# Side-chain replacements in a nanobody against a rhodanese domain

The target is a bacterial rhodanese domain-containing protein.

Target sequence: MKKVIELTPEQANEKIQQNNQVLFLDVRSCVEYKFVGHAVGSILVPWMDDPEWEVNPRFCHTVSALLVDRFDPLDAEIILICRSGSRSLDAGNALLKKGFKNISHITTGFEGHLDALKQRGNLDGWCYDDLPWEQC

Starting nanobody, numbered sequentially along the chain: EVQLVESGGGLVQPGGSLRLSCAASGYKRSIQTGGWYRQAPGKGREFVAAILGRRKKNYADSVKGRFTISRDNSKNTVYLQMNSLRAEDTAVYYCAAFSSDGPERIYWGQGTQVTVSS

All structures and changes in binding described here come from computation, not from experiment.

1. Replacing glutamine 32 with serine in the binder's CDR1 is predicted to stabilize the complex. Gln32 lies against the target's Arg120 and hydrogen bonds to its backbone, whereas the shorter serine bonds to the target's Glu111. CDR2 also adjusts: Leu52 meets the target's Gly121, and Gly53 forms a main-chain hydrogen bond with Arg120, although a few contacts elsewhere are lost. A small polar side chain may let both binder loops settle closer to this target loop. The variant becomes the parent, the design on which subsequent replacements are made.

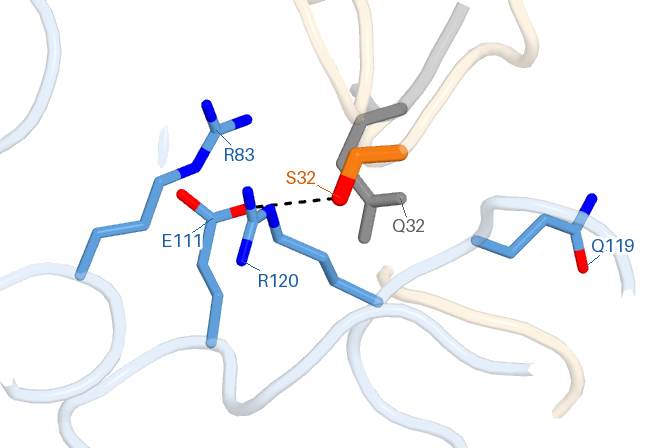
Glutamine 32 to serine, with the old side chain in gray, the new one in orange, and the target's Arg83, Glu111, Gln119 and Arg120 in blue. The close-ups each come from a single predicted structure, whose polar contacts are dashed; a bond that most other predictions lack is treated as absent in the text.

2. The neighboring CDR1 replacement, isoleucine 31 to proline, is expected to help. The isoleucine only grazes the target's Gln119, while the proline hydrogen bonds to it through the main chain. The binder's Ser32 leaves Glu111 to rest against the target's Arg120 and bond to its backbone, and the binder's Arg29 comes into contact with the target's Lys118. Proline restricts backbone rotation, so it probably holds CDR1 in a shape that complements this loop. Pro31 is carried forward.

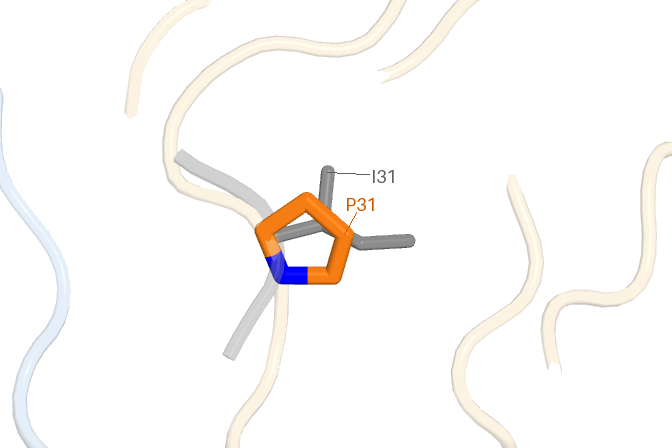
Isoleucine 31 to proline, with no target residue near enough to be drawn.

3. Changing serine 32 to isoleucine in CDR1 is predicted to destabilize the complex greatly. The serine's contact and hydrogen bond with the target's Arg120 disappear, and the isoleucine finds no lasting partner. The bond from the binder's Pro31 to the target's Gln119 is also lost. Isoleucine is branched and has no hydrogen-bonding group in its side chain, so its result, together with that for glutamine, suggests a site suited to a residue both small and polar. The parent keeps Ser32.

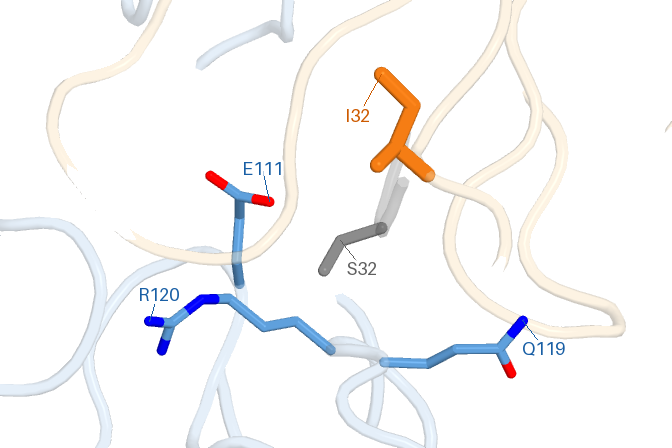
Serine 32 to isoleucine, near the target's Glu111, Gln119 and Arg120.

4. Threonine 33 to isoleucine in CDR1, combined with phenylalanine 98 to arginine in CDR3, is expected to hurt badly. Position 33 touches the target's Val36 with either side chain. Phe98 rests on a hydrophobic helical patch formed by the target's Val31, Phe35 and Val36. Arginine abandons that patch for salt bridges with the target's Glu32 and Glu111, which places it beside the like-charged Arg83. The binder's Pro31 and Pro103 also lose their target contacts. Repulsion and lost packing may outweigh the new ion pairs, but this variant cannot separate the two replacements, and neither is kept.

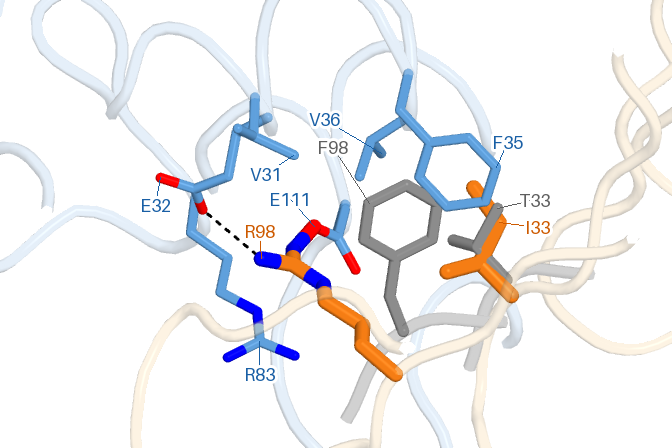
Threonine 33 to isoleucine and phenylalanine 98 to arginine, with the target's Val31, Glu32, Phe35, Val36, Arg83 and Glu111.

5. Made alone, phenylalanine 98 to arginine is predicted to be strongly destabilizing. The parent's ring sits on the target's hydrophobic patch, but the variant cannot be placed on the target reliably, so its contacts are unknown. The arginine is therefore enough to produce a large predicted loss without any change at position 33, plausibly because it brings positive charge close to the target's Arg83. Phe98 stays.

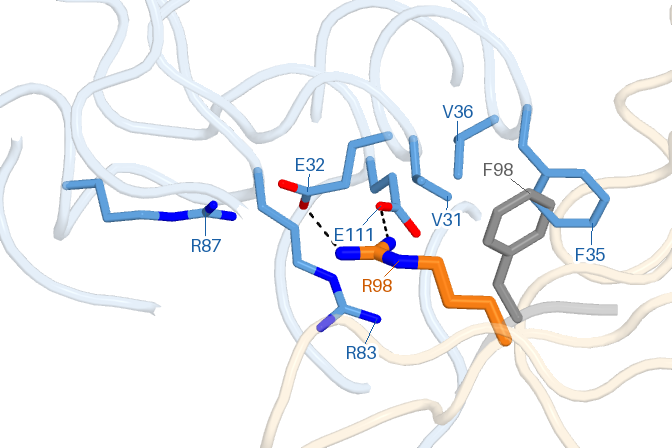
Phenylalanine 98 to arginine, with target residues including Val31, Phe35, Val36 and Arg83.

6. With arginine 29 to tryptophan in CDR1, binding is expected to suffer severely. Arg29 lies along the target's Lys118, and the tryptophan variant has no well-defined binding arrangement. A broad, rigid indole may fit poorly where the slender arginine can adapt, although no modelled contact confirms this. The parent is unchanged.

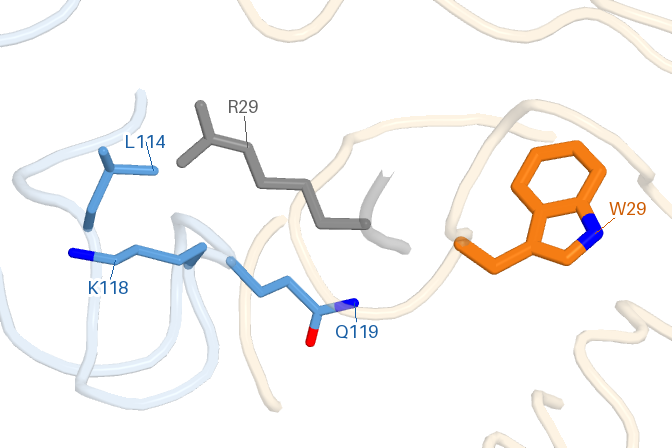
Arginine 29 to tryptophan, overlaid on the parent's pose beside the target's Leu114, Lys118 and Gln119.

7. Replacing glycine 53 with glutamate in CDR2 is predicted to destabilize the complex sharply. The glycine makes a backbone-to-backbone hydrogen bond with the target's Arg120, and with glutamate the binder's position becomes uncertain. Such a bond requires the main chains to approach closely, and glycine, with no side chain and unusual conformational freedom, probably permits an approach that glutamate obstructs. Gly53 is retained.

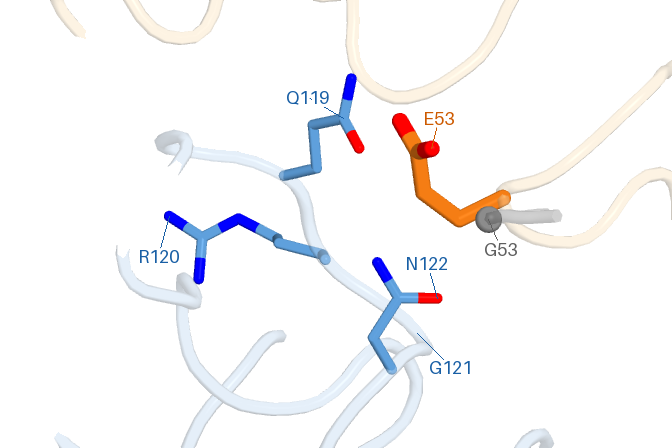
Glycine 53 to glutamate, beside the target's Gln119, Arg120, Gly121 and Asn122.

8. Phenylalanine 98 to glutamate in CDR3 is expected to leave stability essentially unchanged. The contacts with the target's Val31, Phe35 and Val36 give way to a salt bridge with Arg83, though the carboxylate also lies near the target's acidic Glu111. The binder's Ser99 and Ser100 lose their main-chain bonds to Arg83 and Arg120, respectively. The ion pair appears to offset these costs. An aromatic ring is thus not obligatory here, and the contrast with arginine suggests that the sign of a charge matters. With no predicted gain, the parent keeps Phe98.

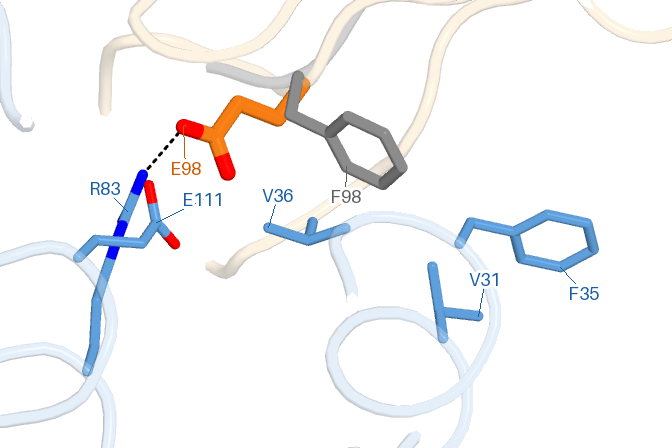
Phenylalanine 98 to glutamate, with the target's Val31, Phe35, Val36, Arg83 and Glu111.

9. The CDR2 replacement lysine 57 to phenylalanine is expected to hurt. Both side chains make only glancing contact with the target's Trp133, so the new ring gains no useful aromatic packing. The contacts do not explain the loss, though a charged residue may simply suit this peripheral position better than a hydrophobic one. Lys57 remains.

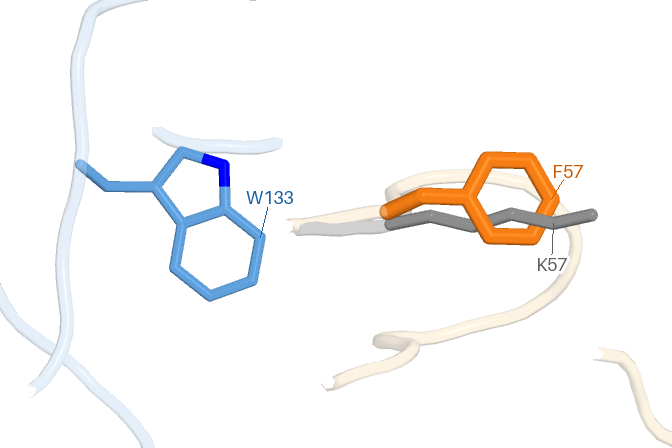
Lysine 57 to phenylalanine, near the target's Trp133.

10. Two CDR2 replacements, leucine 52 to glutamine and lysine 57 to asparagine, are together predicted to destabilize the complex substantially. In the parent, Leu52 nestles against the target's Glu111, Gly121 and Cys127, while Lys57 has little contact. The variant yields no trustworthy model of the complex. Placing a polar amide in the leucine's packed site is a plausible cause, but the asparagine may contribute as well. Both replacements are dropped.

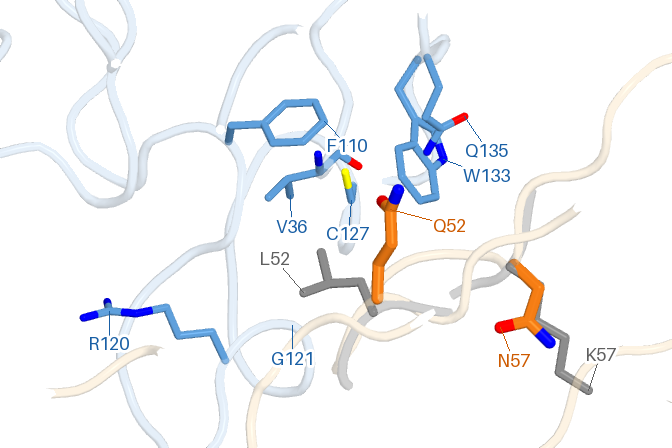
Leucine 52 to glutamine and lysine 57 to asparagine, overlaid on the parent's pose with target residues including Gly121, Cys127 and Trp133.

11. Leucine 52 to phenylalanine in CDR2 is expected to hurt considerably. The side chain remains hydrophobic, yet no dependable binding geometry emerges. The space bounded by the target's Glu111, Gly121 and Cys127 may accept a branched aliphatic group but not a larger, flat ring. Shape seems to matter here as well as hydrophobicity, and Leu52 is kept.

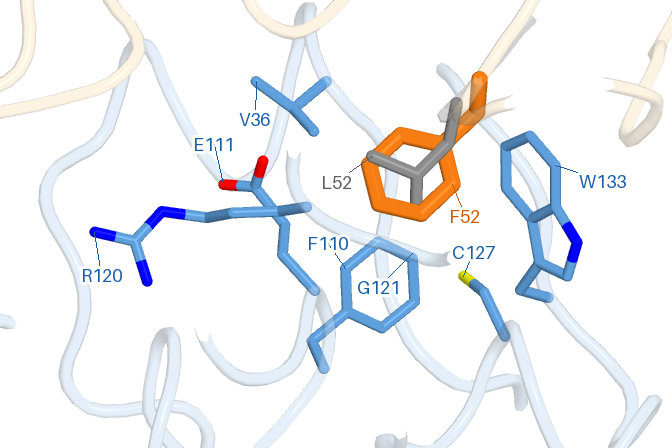
Leucine 52 to phenylalanine, with target residues including Phe110, Glu111, Gly121 and Cys127.

12. Arginine 29 to tyrosine in CDR1, together with proline 103 to arginine in CDR3, is predicted to stabilize the complex. Tyr29 preserves the contact with the target's Lys118 and removes a positive charge from beside it. Arg103 lies against the target's Trp53, as the proline does, and adds a salt bridge with the target's Asp50. Arginine suits such a site because it can lie along an aromatic ring while its tip reaches a carboxylate. Either replacement or both could account for the gain, and the pair passes into the new parent.

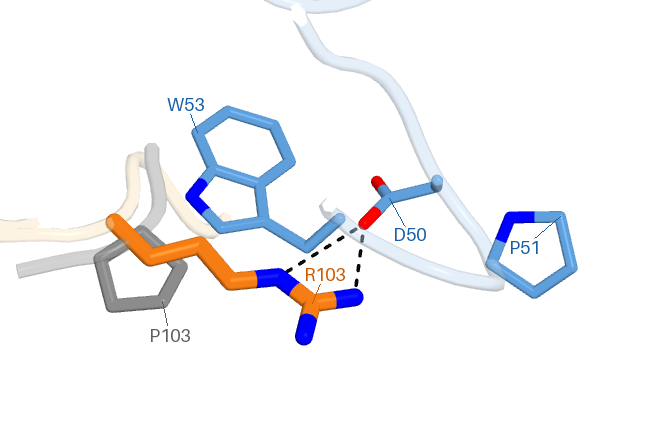
Proline 103 to arginine, with the target's Asp50, Pro51 and Trp53.

13. Changing arginine 54 to glycine in CDR2 is predicted to be highly destabilizing. Arg54 forms a salt bridge with the target's Asp115, lies against Asn122 and bonds to that residue through the main chain. Glycine maintains none of these contacts. Farther away, the binder's Pro31 and Gly102 lose their main-chain bonds to the target's Gln119 and Arg83, which suggests that the arginine helps position the whole binder. Arg54 stays.

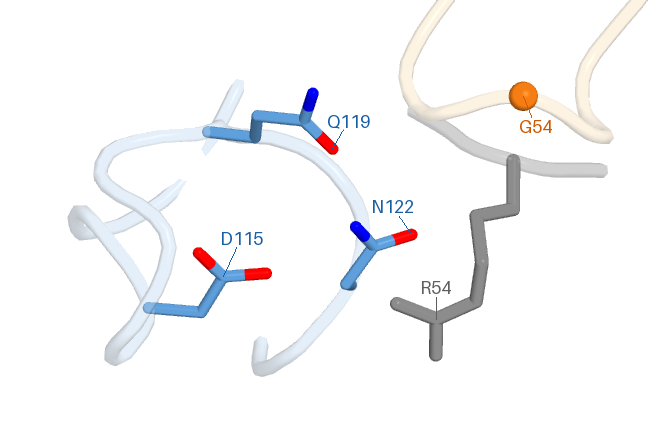
Arginine 54 to glycine, with the target's Asp115, Gln119 and Asn122.

14. Serine 30 to aspartate in CDR1, paired with asparagine 58 to leucine in CDR2, is expected to do major harm to binding. Ser30 merely brushes the target's Lys118 and Gln119. Asn58 lies against the target's Trp133 and hydrogen bonds both to its backbone and to Gln135. Leucine is similar in size but cannot make these side-chain bonds. That loss could explain the result, but the variant's placement is unreliable and the aspartate may also be responsible. Neither replacement is adopted.

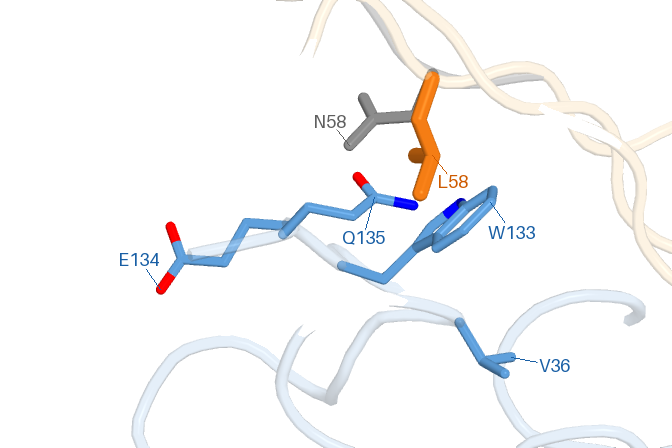
Asparagine 58 to leucine, overlaid on the parent's pose with the target's Val36, Trp133, Glu134 and Gln135.

15. Tyrosine 29 to phenylalanine in CDR1 is predicted to destabilize the complex markedly. Only a hydroxyl group is removed, yet the binder no longer adopts a clear position on the target. Tyr29 rests against the target's Lys118 with no identified hydrogen bond, so the contacts do not account for an effect this large. Since arginine and tyrosine are accommodated while tryptophan and phenylalanine fare poorly, the position may prefer a side chain with a polar tip. The parent retains Tyr29.

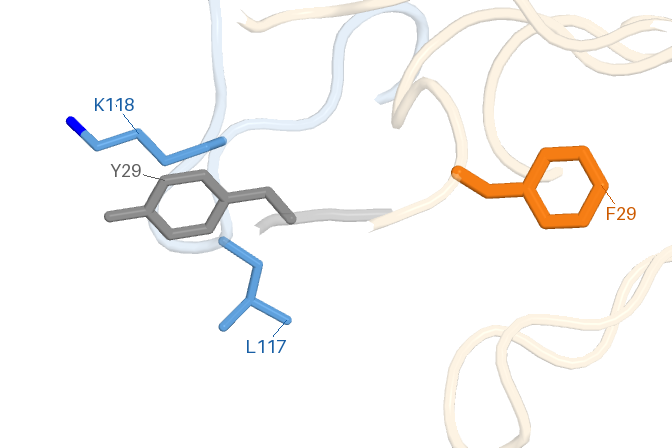
Tyrosine 29 to phenylalanine, overlaid on the parent's pose beside the target's Leu117 and Lys118.

16. Combining serine 30 to aspartate in CDR1 with serine 100 to asparagine in CDR3 is expected to hurt greatly. Asp30 forms a salt bridge with the target's Arg83, but Asn100 fails to preserve the serine's main-chain bond to the target's Arg120 and has no stable contact. The binder's Tyr29, Pro31 and Thr33 all lose their target partners, suggesting that CDR1 is displaced. Both variants containing Asp30 fare badly, but it is never tested alone, so its share is uncertain. The parent keeps both serines.

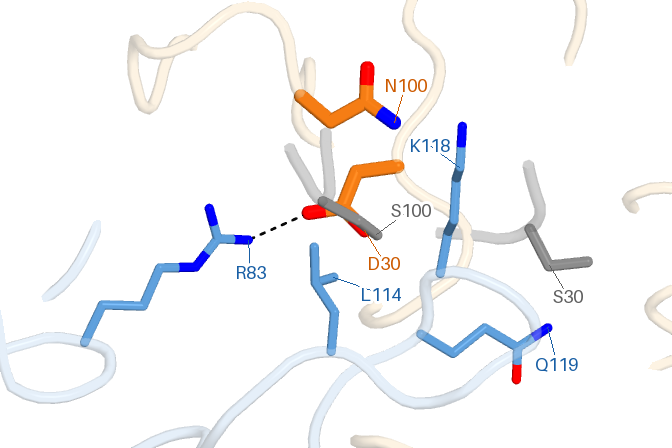
Serine 30 to aspartate and serine 100 to asparagine, with the target's Arg83, Leu114, Lys118 and Gln119.

The best design overall is variant 12, which differs from the start by arginine 29 to tyrosine, isoleucine 31 to proline, glutamine 32 to serine and proline 103 to arginine. Its interface is modelled with confidence, and it is predicted to form a far more stable complex than the starting nanobody.

Final sequence: EVQLVESGGGLVQPGGSLRLSCAASGYKYSPSTGGWYRQAPGKGREFVAAILGRRKKNYADSVKGRFTISRDNSKNTVYLQMNSLRAEDTAVYYCAAFSSDGRERIYWGQGTQVTVSS

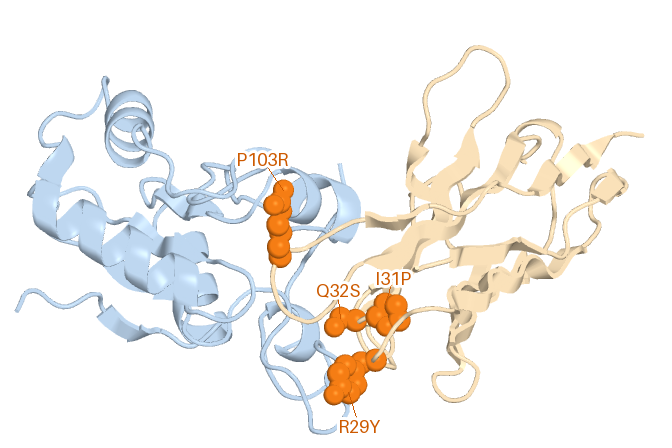
The whole final complex, with the target in pale blue, the binder in pale orange and the side chains that differ from the start as orange spheres.

Against this target, the predictions favor a binder that closely follows the loop from Asp115 to Asn122. On the binder, that means proline at 31, a small polar serine at 32, glycine at 53 for a close main-chain approach, and arginine at 54 to reach the target's Asp115. Leucine fits at 52, and position 29 appears to prefer a polar-tipped side chain such as tyrosine. In CDR3, position 98 can either cover the target's hydrophobic helix with phenylalanine or pair with Arg83 through glutamate. Arginine at 103 complements the target's Asp50 and Trp53, although its predicted benefit is seen only together with Tyr29.

The modelled interface also draws on the binder's Tyr37, Ile106 and Trp108 around the target's Phe35, and on Lys56 and Asn58 for polar contacts with the target's Asp130, Trp133 and Gln135, though none of these is varied alone. The predictions disfavor bulky replacements at 32, 52 and 53, tryptophan or phenylalanine at 29, phenylalanine at 57, arginine at 98 and removal of the side chain at 54. They also give little support to a new salt bridge that comes at the expense of the close fit between the binder's CDR1 and the target.